# Designing an antibody Fv against a DUF488 domain-containing protein

The target was a DUF488 domain-containing protein from Methanosarcinales: MLKETYLAKMKQTGKENPDAAFIVVTRSAGHLLSPSWKLLNDYKDGRIDWAQYTERFRREMDCDLCRSEMKRIWDLSQTKDVYLVCFEKDGENCHRHILMGMMVERFGRQDIDRR

The starting Fv had these heavy (HC) and light (LC) chains, each numbered sequentially: VH: DVQLQESGPSLVKPSQTLSLTCSVTGDSITRHEWSWIRKFPGNRLEYMGYVFFKDEIYYNPSLKSRISITRDTSKNQYYLDLNSVTTEDTATYYCANFSKFYWGQGTLVTVSA VL: DIVLTQSPATLSVTPGNSVSLSCRASQSVDEFLHWYQQKSHESPRLLIKFANIQESGIPSRFSGSGSGTDFTLSINSVETEDFGMYFCQQSERENPTFGGGTKLEIK

Structure prediction before any mutation:
């Protein structure tokens, strides 16, 4: 199942879910499903709001390698729990929420049908 | 597990180009950002730059136009070229990946006549 | 560039005693601060990531604290294998920077 956590909670989440996979998508980790430095800094420095960030992030994720990686993560999440991990805590704006939405939007029909 | 290994010459003459290779095993270089760092004799560490997918590249401004970082995904290797070296470029050079904080062993490159 | 200032430059300690190493940033790096150990002729070894998250396989005597500009690496009951260089590194911006290091040596 596709889930989320944050860096400060990741150790505890791992203890509670020993068979889960954890995918760190912070920009500092250099994962291809992370925002560009420009996008991240534009938001952190207040030059854009979250709606503008979301639109730009979805455009950054519009590439074949990104779609393939999202599909890989989604498929893995059908056999075990998979956590997307960022710095931001629960309820804070984070691109992991945008990623989860994109994956559910693209692949979630198959998951819904199985319920 | 992921392993990074630097290779290249240990001695380079002033004004030449220093060329290094990082060979990566245990993961594909296409999914992550890949970096070069160097450590000077006085224990000062300097971040040099990275290469990422879609040819996204960053170079430390202190290295200006002297640096080039490239990759060959078919060989699972990435490269450092540093032009017009001087004795001040003598350092141990590391390749690194910060997704899980992997570092190569490092290779000492001495710039000397 | 974000400057990281480590203090002290050298710290002499008798094994069994506890120490604290300081890293101060010229501007906030939030929690994007990492600690490495480097022994002679070895590559850097990650100890603490994201200010206070201990890396897997690192002894529990190593801990990190701080946020923003002021960070501390604590080593409780120093052991003989702990002697060497310690560096902090920030990853808050695309140009990571490193501290100048603290040398931990036997007293």
């Amino acid at each position: 199942m596709l889930k989320e956590t944050y860096l400060a909670k990741m150790k505890q989440t791992g203890k509670e879910n020993p068979d889960a996979a954890f995918i760190v998508v912070t920009r500092s980790a250099g994962h291809l499903l992370s925002p560009s430095w420009k996008l991240l800094n534009d938001y952190k420095d207040g030059r854009i709001d979250w709606a503008q960030y979301t639109e730009r992030f979805r455009r950054e994720m519009d590439c074949d390698l990104c779609r393939s990686e999202m599909k890989r993560i989604w498929d893995l999440s059908q056999t075990k729990d998979v956590y997307l991990v960022c710095f931001e805590k629960d309820g804070e704006n984070c691109h992991r929420h945008i990623l989860m939405g994109m994956m559910v939007e693209r692949f979630g029909r198959q998951d819904i049908d199985r319920r | 597990d992921v392993q990074l290994q630097e290779s290249g010459p240990s001695l380079v003459k002033p004004s030449q180009t220093l060329s290094l290779t990082c060979s990566v095993t245990g993961d594909s270089i296409t999914r992550h950002e890949w970096s070069w760092i160097r450590k000077f004799p006085g224990n000062r560490l300097e971040y040099m730059g990275y290469v990422f997918f879609k040819d996204e590249i960053y170079y430390n401004p202190s290295l200006k136009s002297r640096i080039s970082i490239t990759r060959d995904t078919s060989k699972n290797q990435y490269y450092l070229d540093l032009n017009s070296v001087t004795t001040e470029d003598t350092a141990t050079y590391y390749c690194a990946n910060f997704s899980k904080f992997y570092w190569g062993q490092g290779t000492l490159v001495t710039v000397s006549a | 560039d974000i400057v990281l200032t480590q203090s002290p430059a050298t710290l002499s300690v008798t094994p069994g005693n506890s120490v604290s190493l300081s890293c101060r940033a010229s501007q906030s790096v939030d929690e994007f601060l990492h600690w490495y150990q480097q022994k002679s002729h070895e590559s850097p070894r990650l100890l603490i990531k994201f200010a206070n998250i201990q890396e897997s396989g690192i002894p529990s005597r190593f801990s990190g604290s701080g946020s923003g500009t002021d960070f501390t690496l604590s080593i409780n009951s120093v052991e003989t294998e702990d002697f060497g260089m310690y560096f902090c590194q920030q990853s808050e911006r695309e140009n990571p920077t490193f501290g100048g290091g603290t040398k931990l040596e036997i007293k």

Nothing here was measured; the structures and binding effects were all computed predictions.

## HC T30D, HC S99P and LC I53V

We begin with HC T30D, HC S99P and LC I53V, which left predicted affinity about level. HC S99 had shared a backbone hydrogen bond with target A29. Proline, which has no amide hydrogen, lost that bond but lay against target A29 and G30. LC 53 shifted from target L7 and A8 to M10, while HC 30 stayed peripheral. The starting design remained the incumbent, our best so far.

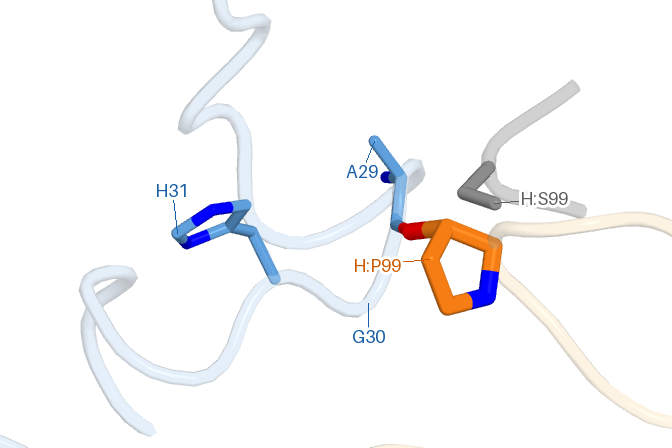
HC S99P is shown with the old side chain in gray, the new in orange, and target A29, G30 and H31 in blue. Each close-up shows one of several predicted models, with close polar atoms joined by dashes; some don't hold up in repeat predictions, and the text doesn't count them.

## LC F32Y, LC F50I and LC S91L

LC F32Y, F50I and S91L made a poorer predicted binder. LC 32 still met target F87, LC 50 still met target L7, and LC 91 remained marginal. Elsewhere, HC R31 lost its backbone bond to target L32, but the contacts at the mutated sites explained little.

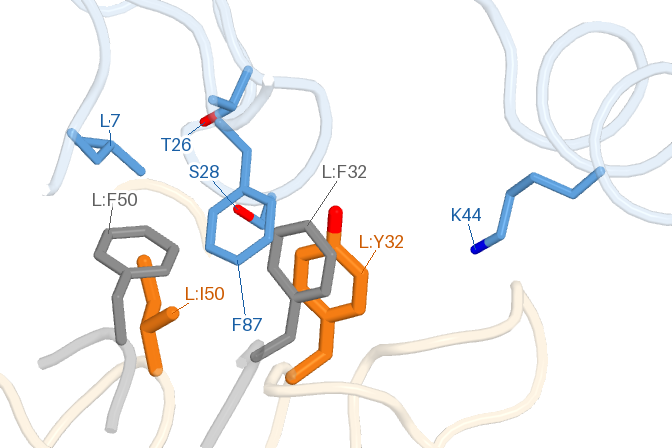
LC F32Y and F50I appear with target L7, T26, S28, K44 and F87.

## HC R31W and LC E92K

With HC R31W and LC E92K, predicted affinity fell. The tryptophan reached target L65 but gave up the backbone bond to target L32. At LC 92, a salt bridge with target K44 became a pairing of two positive charges. Either change might have contributed.

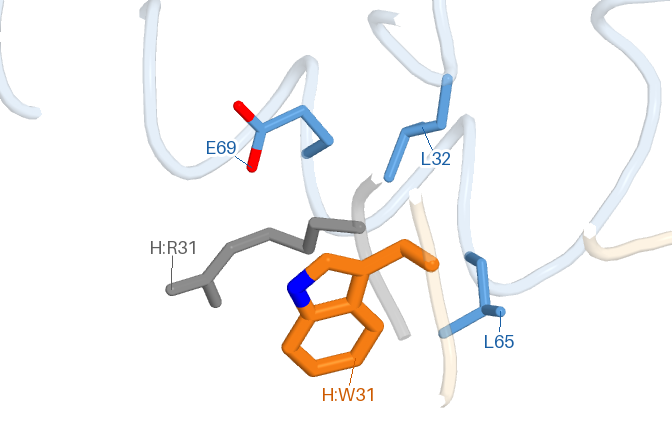
HC R31W is drawn with target L32, L65 and E69.

## HC K54A, HC E56Y and LC F50Y

HC K54A, HC E56Y and LC F50Y came out far behind in the prediction. The original residues had, respectively, touched target C63, formed a salt bridge with target R27 and rested on target L7. The new complex could not be placed reliably, so the loss of the acidic partner for R27 was only a possible explanation.

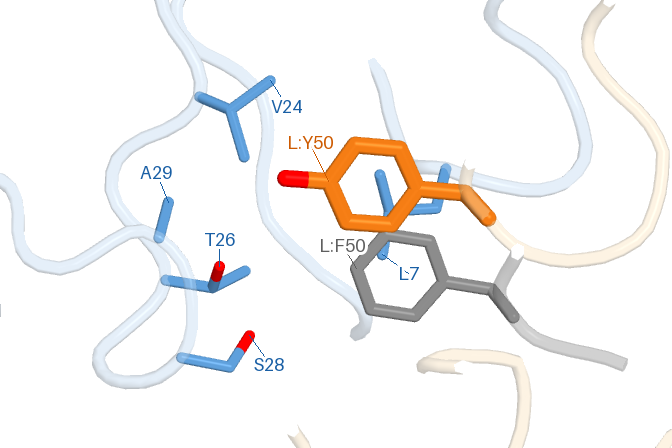
LC F50Y is shown with target L7, V24, T26, S28 and A29.

## HC E33Q, HC K54R and LC E94Q

HC E33Q, HC K54R and LC E94Q gave a better predicted binder. In CDR-H1, glutamine replaced the salt bridge to target R27 with a hydrogen bond and kept the backbone bond to target G30. In CDR-H2, arginine traded contact with target C63 for a hydrogen bond to the backbone of target E60. LC 94 stayed against target W37.

Perhaps a neutral partner sufficed for R27 because HC E56 already supplied a negative charge. All three mutations passed into the new incumbent.

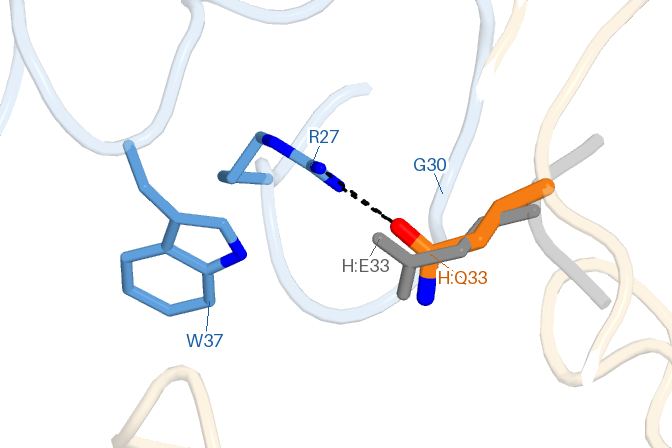
HC E33Q appears with target R27, G30 and W37.

## HC F53T, HC F98Q and LC N52K

HC F53T, HC F98Q and LC N52K made little difference to predicted binding. Threonine kept contact with target L32 but lost C66, and the other two sites had only grazed the target. New bonds from HC R54 to the target backbone at L32 and S34 may have compensated. The incumbent stayed.

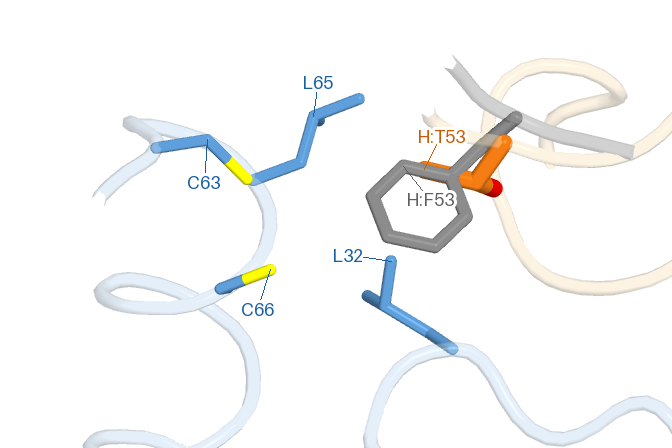
HC F53T is drawn with target L32, C63, L65 and C66.

## HC F98I, LC F32T and LC Q94W

HC F98I, LC F32T and LC Q94W were predicted to impair binding severely. LC F32 had covered target L7, T26, S28 and F87, LC Q94 had met target W37, and HC F98 had skimmed target S28 and A29. Without a trustworthy model of the new complex, the cause remained open.

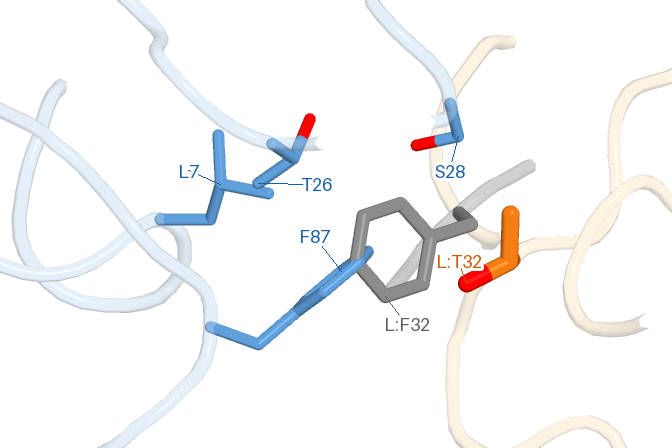
LC F32T is shown with target L7, T26, S28 and F87.

## HC R54N, HC E56L and LC S91A

After HC R54N, HC E56L and LC S91A, predicted affinity fell sharply. HC R54 had bonded to the backbone of target E60, while LC S91 had made little contact. No dependable binding geometry emerged, but leucine cannot reproduce the salt bridge from HC E56 to target R27, again suggesting that this pair mattered.

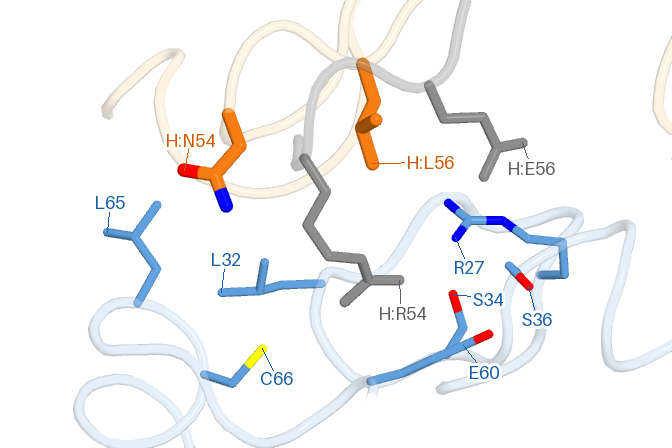
HC R54N and E56L appear with target residues including R27, L32, S34 and E60.

## HC R31K and HC S99F

HC R31K and S99F roughly tied with the incumbent in the prediction and were not kept. Lysine formed a salt bridge with target E69 but also approached target R72, so attraction and repulsion may have cancelled. Phenylalanine kept the backbone bond to target A29 and added packing there, to no evident net benefit.

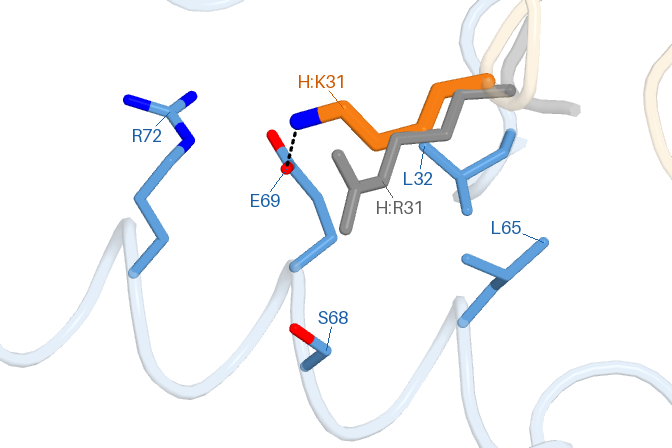
HC R31K is drawn with target L32, L65, S68, E69 and R72.

## HC R54Y and HC F98A

HC R54Y and F98A came out behind in the prediction. Tyrosine preserved the bond to the backbone of target E60 and added packing against target E60 and C63. Alanine, like the phenylalanine before it, hardly engaged. The cost may have lain elsewhere, since HC H32 lost its contacts with target H31 and L32.

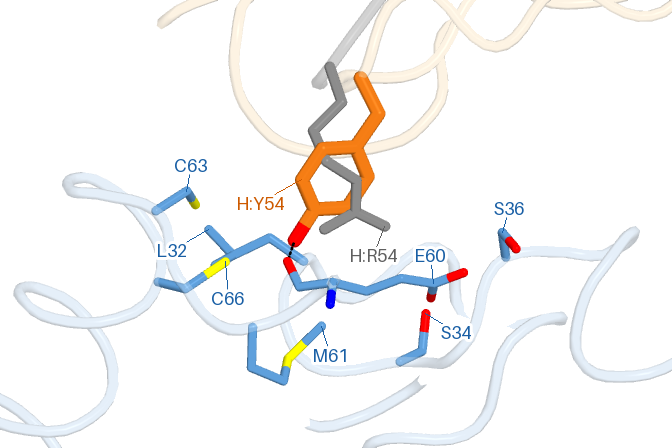
HC R54Y is shown with target residues including E60, M61, C63 and C66.

## HC Q33S and LC D30N

The design with HC Q33S and LC D30N was a poorer predicted binder. Serine retained the contacts with target G30 but lost the hydrogen bond to target R27, presumably because it was too short. LC 30 stayed on target F87. That pointed toward HC 33, although removing the LC charge could also have mattered.

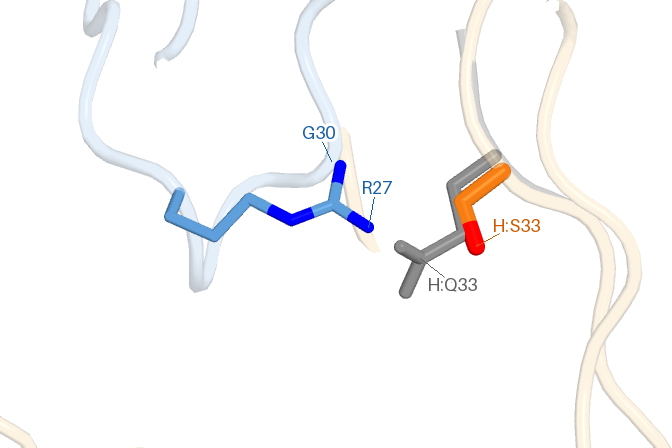
HC Q33S appears with target R27 and G30.

## HC T30E, HC Q33Y and LC S91H

HC T30E, HC Q33Y and LC S91H lowered predicted affinity. Tyrosine lost both of glutamine's hydrogen bonds, to target R27 and G30. Histidine gained a bond to the backbone of target S28 and packing on S28 and W37, while HC 30 remained at the edge. Both a smaller and a larger residue at HC 33 had now let go of R27, suggesting a need for the appropriate reach.

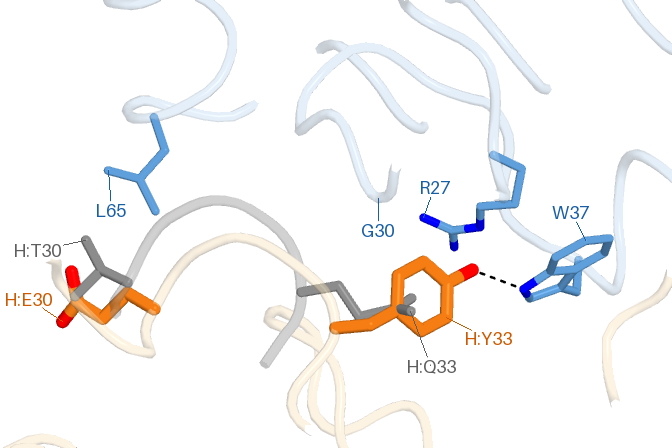
HC Q33Y and T30E are drawn with target R27, G30, W37 and L65.

## HC F52S, LC N52V and LC I53L

HC F52S, LC N52V and LC I53L were predicted to impair binding. The HC F52 ring had spanned target R27, G30, H31 and L32, whereas serine made no lasting contact. LC 52 still just brushed target K11, and LC 53 added K11 to its contact with target M10. Losing the broad aromatic surface seemed the likeliest cost.

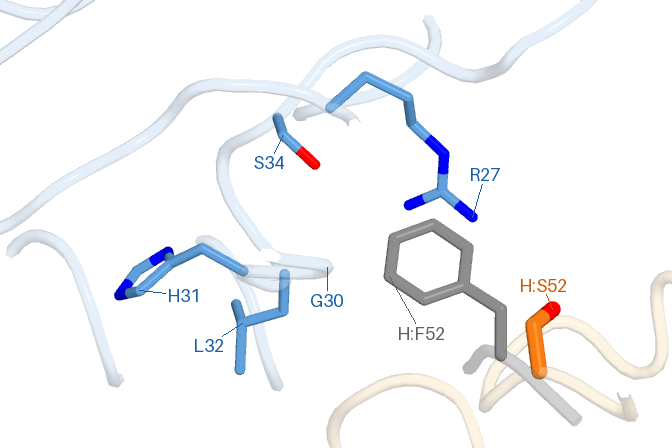
HC F52S is shown with target R27, G30, H31, L32 and S34.

## HC Y50W, HC F52I and LC R93Y

With HC Y50W, HC F52I and LC R93Y, predicted affinity dropped. Tryptophan exchanged a hydrogen bond to target R27 for packing on target W37, and LC 93 stayed marginal. Isoleucine scarcely reached the patch that HC F52 had covered, hinting that hydrophobicity alone could not replace a flat ring.

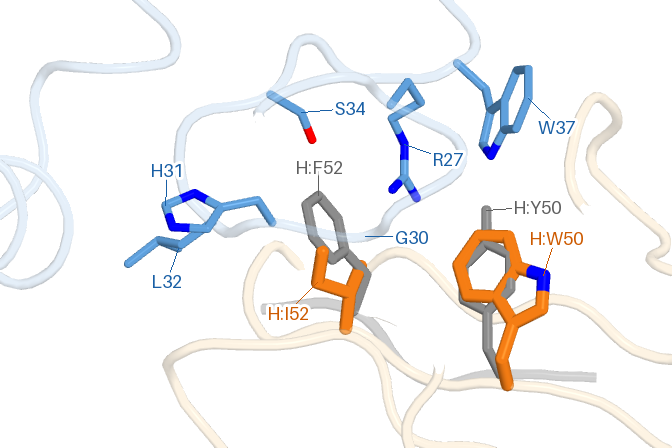
HC F52I and Y50W appear with target residues including R27, G30, H31 and W37.

## HC F98Y, LC E31M and LC E92K

HC F98Y, LC E31M and LC E92K came out ahead in the prediction. In CDR-H3, where phenylalanine had made only glancing contact, tyrosine hydrogen-bonded to the backbone of target S28, plausibly through its added hydroxyl, and settled against S28, A29 and G30. LC 31 moved from target F87 to L7, a natural partner for nonpolar methionine.

Notice that LC K92 again lost the salt bridge to target K44, and HC H32 again lost contacts. Neither loss therefore ruled out a predicted gain. This design became the incumbent.

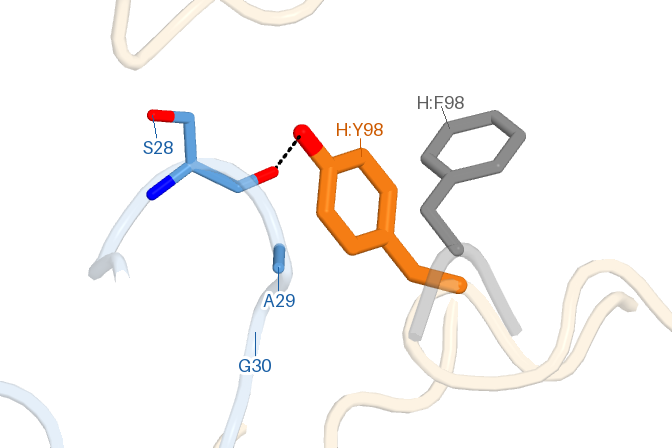
HC F98Y is drawn with target S28, A29 and G30.

## HC F101Y and LC F32G

With HC F101Y and LC F32G, predicted affinity rose. Neither residue at HC 101 held a steady contact, and glycine gave up the ring's packing on target L7, T26, S28 and F87. Meanwhile LC K92 gained contact with target F87, and HC R31 with target L65. Removing bulk may have let the loops resettle, but the contacts offered no clear explanation. Both mutations were carried forward.

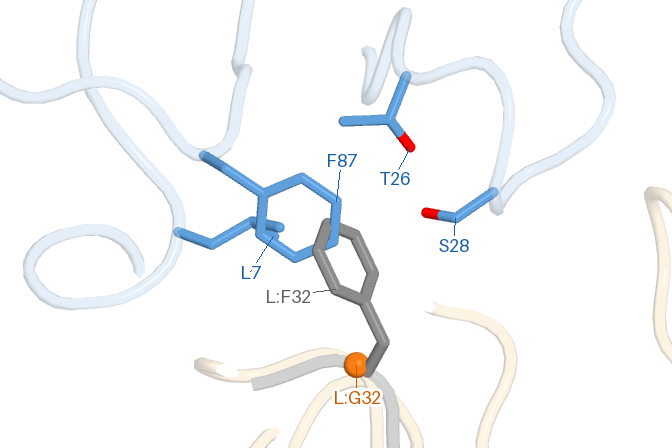
LC F32G is shown with target L7, T26, S28 and F87.

## HC H32R and LC Q94A

HC H32R and LC Q94A left predicted binding essentially unchanged, and the incumbent stood. HC H32 had by now been only faintly involved, and arginine found no stable partner. Alanine still touched target W37, suggesting that this contact did not require glutamine's amide. HC Y50 also lost its bond to target R27 without an obvious net cost.

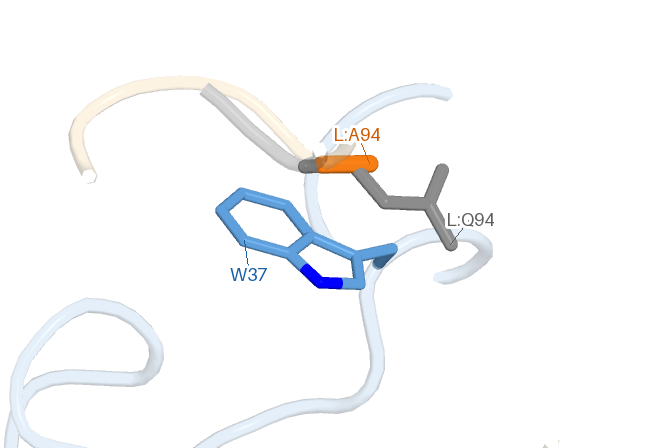
LC Q94A appears with target W37.

## HC F53Y, HC E56N and LC D30N

HC F53Y, HC E56N and LC D30N produced a poorer predicted binder. Tyrosine kept target L32 and exchanged C66 for C63 and L65, while LC 30 remained on target F87. Asparagine at HC 56 lost the salt bridge to target R27, and the HC Y50 bond went too. Leaving R27 with fewer partners probably contributed.

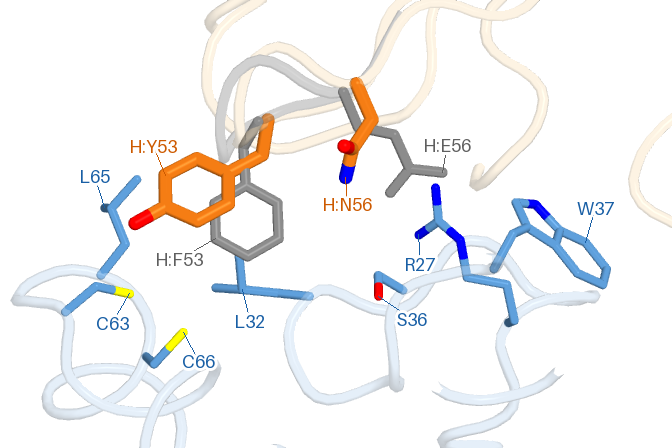
HC F53Y and E56N are drawn with target residues including R27, L32, C63 and L65.

## What the predictions favored

The best design overall carried HC E33Q, K54R, F98Y and F101Y, with LC E31M, F32G, E92K and E94Q. It was a far better predicted binder than the start, and its interface was modelled with confidence.

Its sequences were: VH: DVQLQESGPSLVKPSQTLSLTCSVTGDSITRHQWSWIRKFPGNRLEYMGYVFFRDEIYYNPSLKSRISITRDTSKNQYYLDLNSVTTEDTATYYCANYSKYYWGQGTLVTVSA VL: DIVLTQSPATLSVTPGNSVSLSCRASQSVDMGLHWYQQKSHESPRLLIKFANIQESGIPSRFSGSGSGTDFTLSINSVETEDFGMYFCQQSKRQNPTFGGGTKLEIK

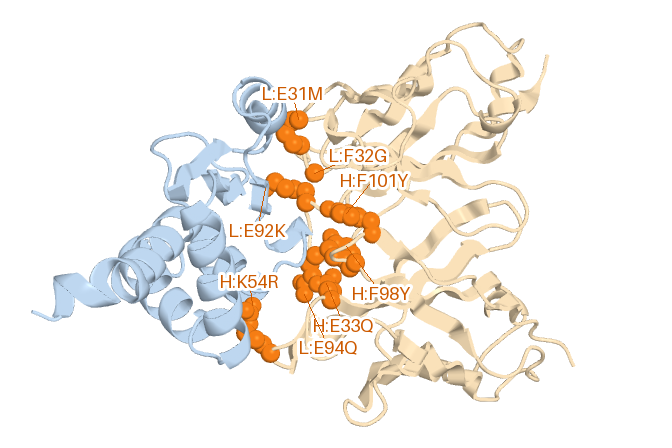
The whole final complex shows the target in pale blue, the binder in pale orange, and side chains that differ from the start as orange spheres.

So what did this target want? The predictions favored surrounding target R27 with an acidic HC E56, hydrogen-bonding HC Q33 and Y50, and an aromatic HC F52. They also favored side chains able to bond to the target's backbone: HC Y98 and LC S91 at S28, and HC R54, in the final model, at L32 and S34.

Around these sat nonpolar contacts, with HC F53 on target L32 and C66, LC M31 and F50 on target L7, and LC I53 on target M10 and K11. LC 32 did not need a ring in the final setting, nor LC 92 a salt bridge.

The predictions argued against removing the charge at HC 56, the ring at HC 52, or the reach from HC 33 to target R27. Designs replacing LC F50 or S91 also consistently fell behind. Because mutations always came in groups, each of these preferences remained an inference from recurring patterns.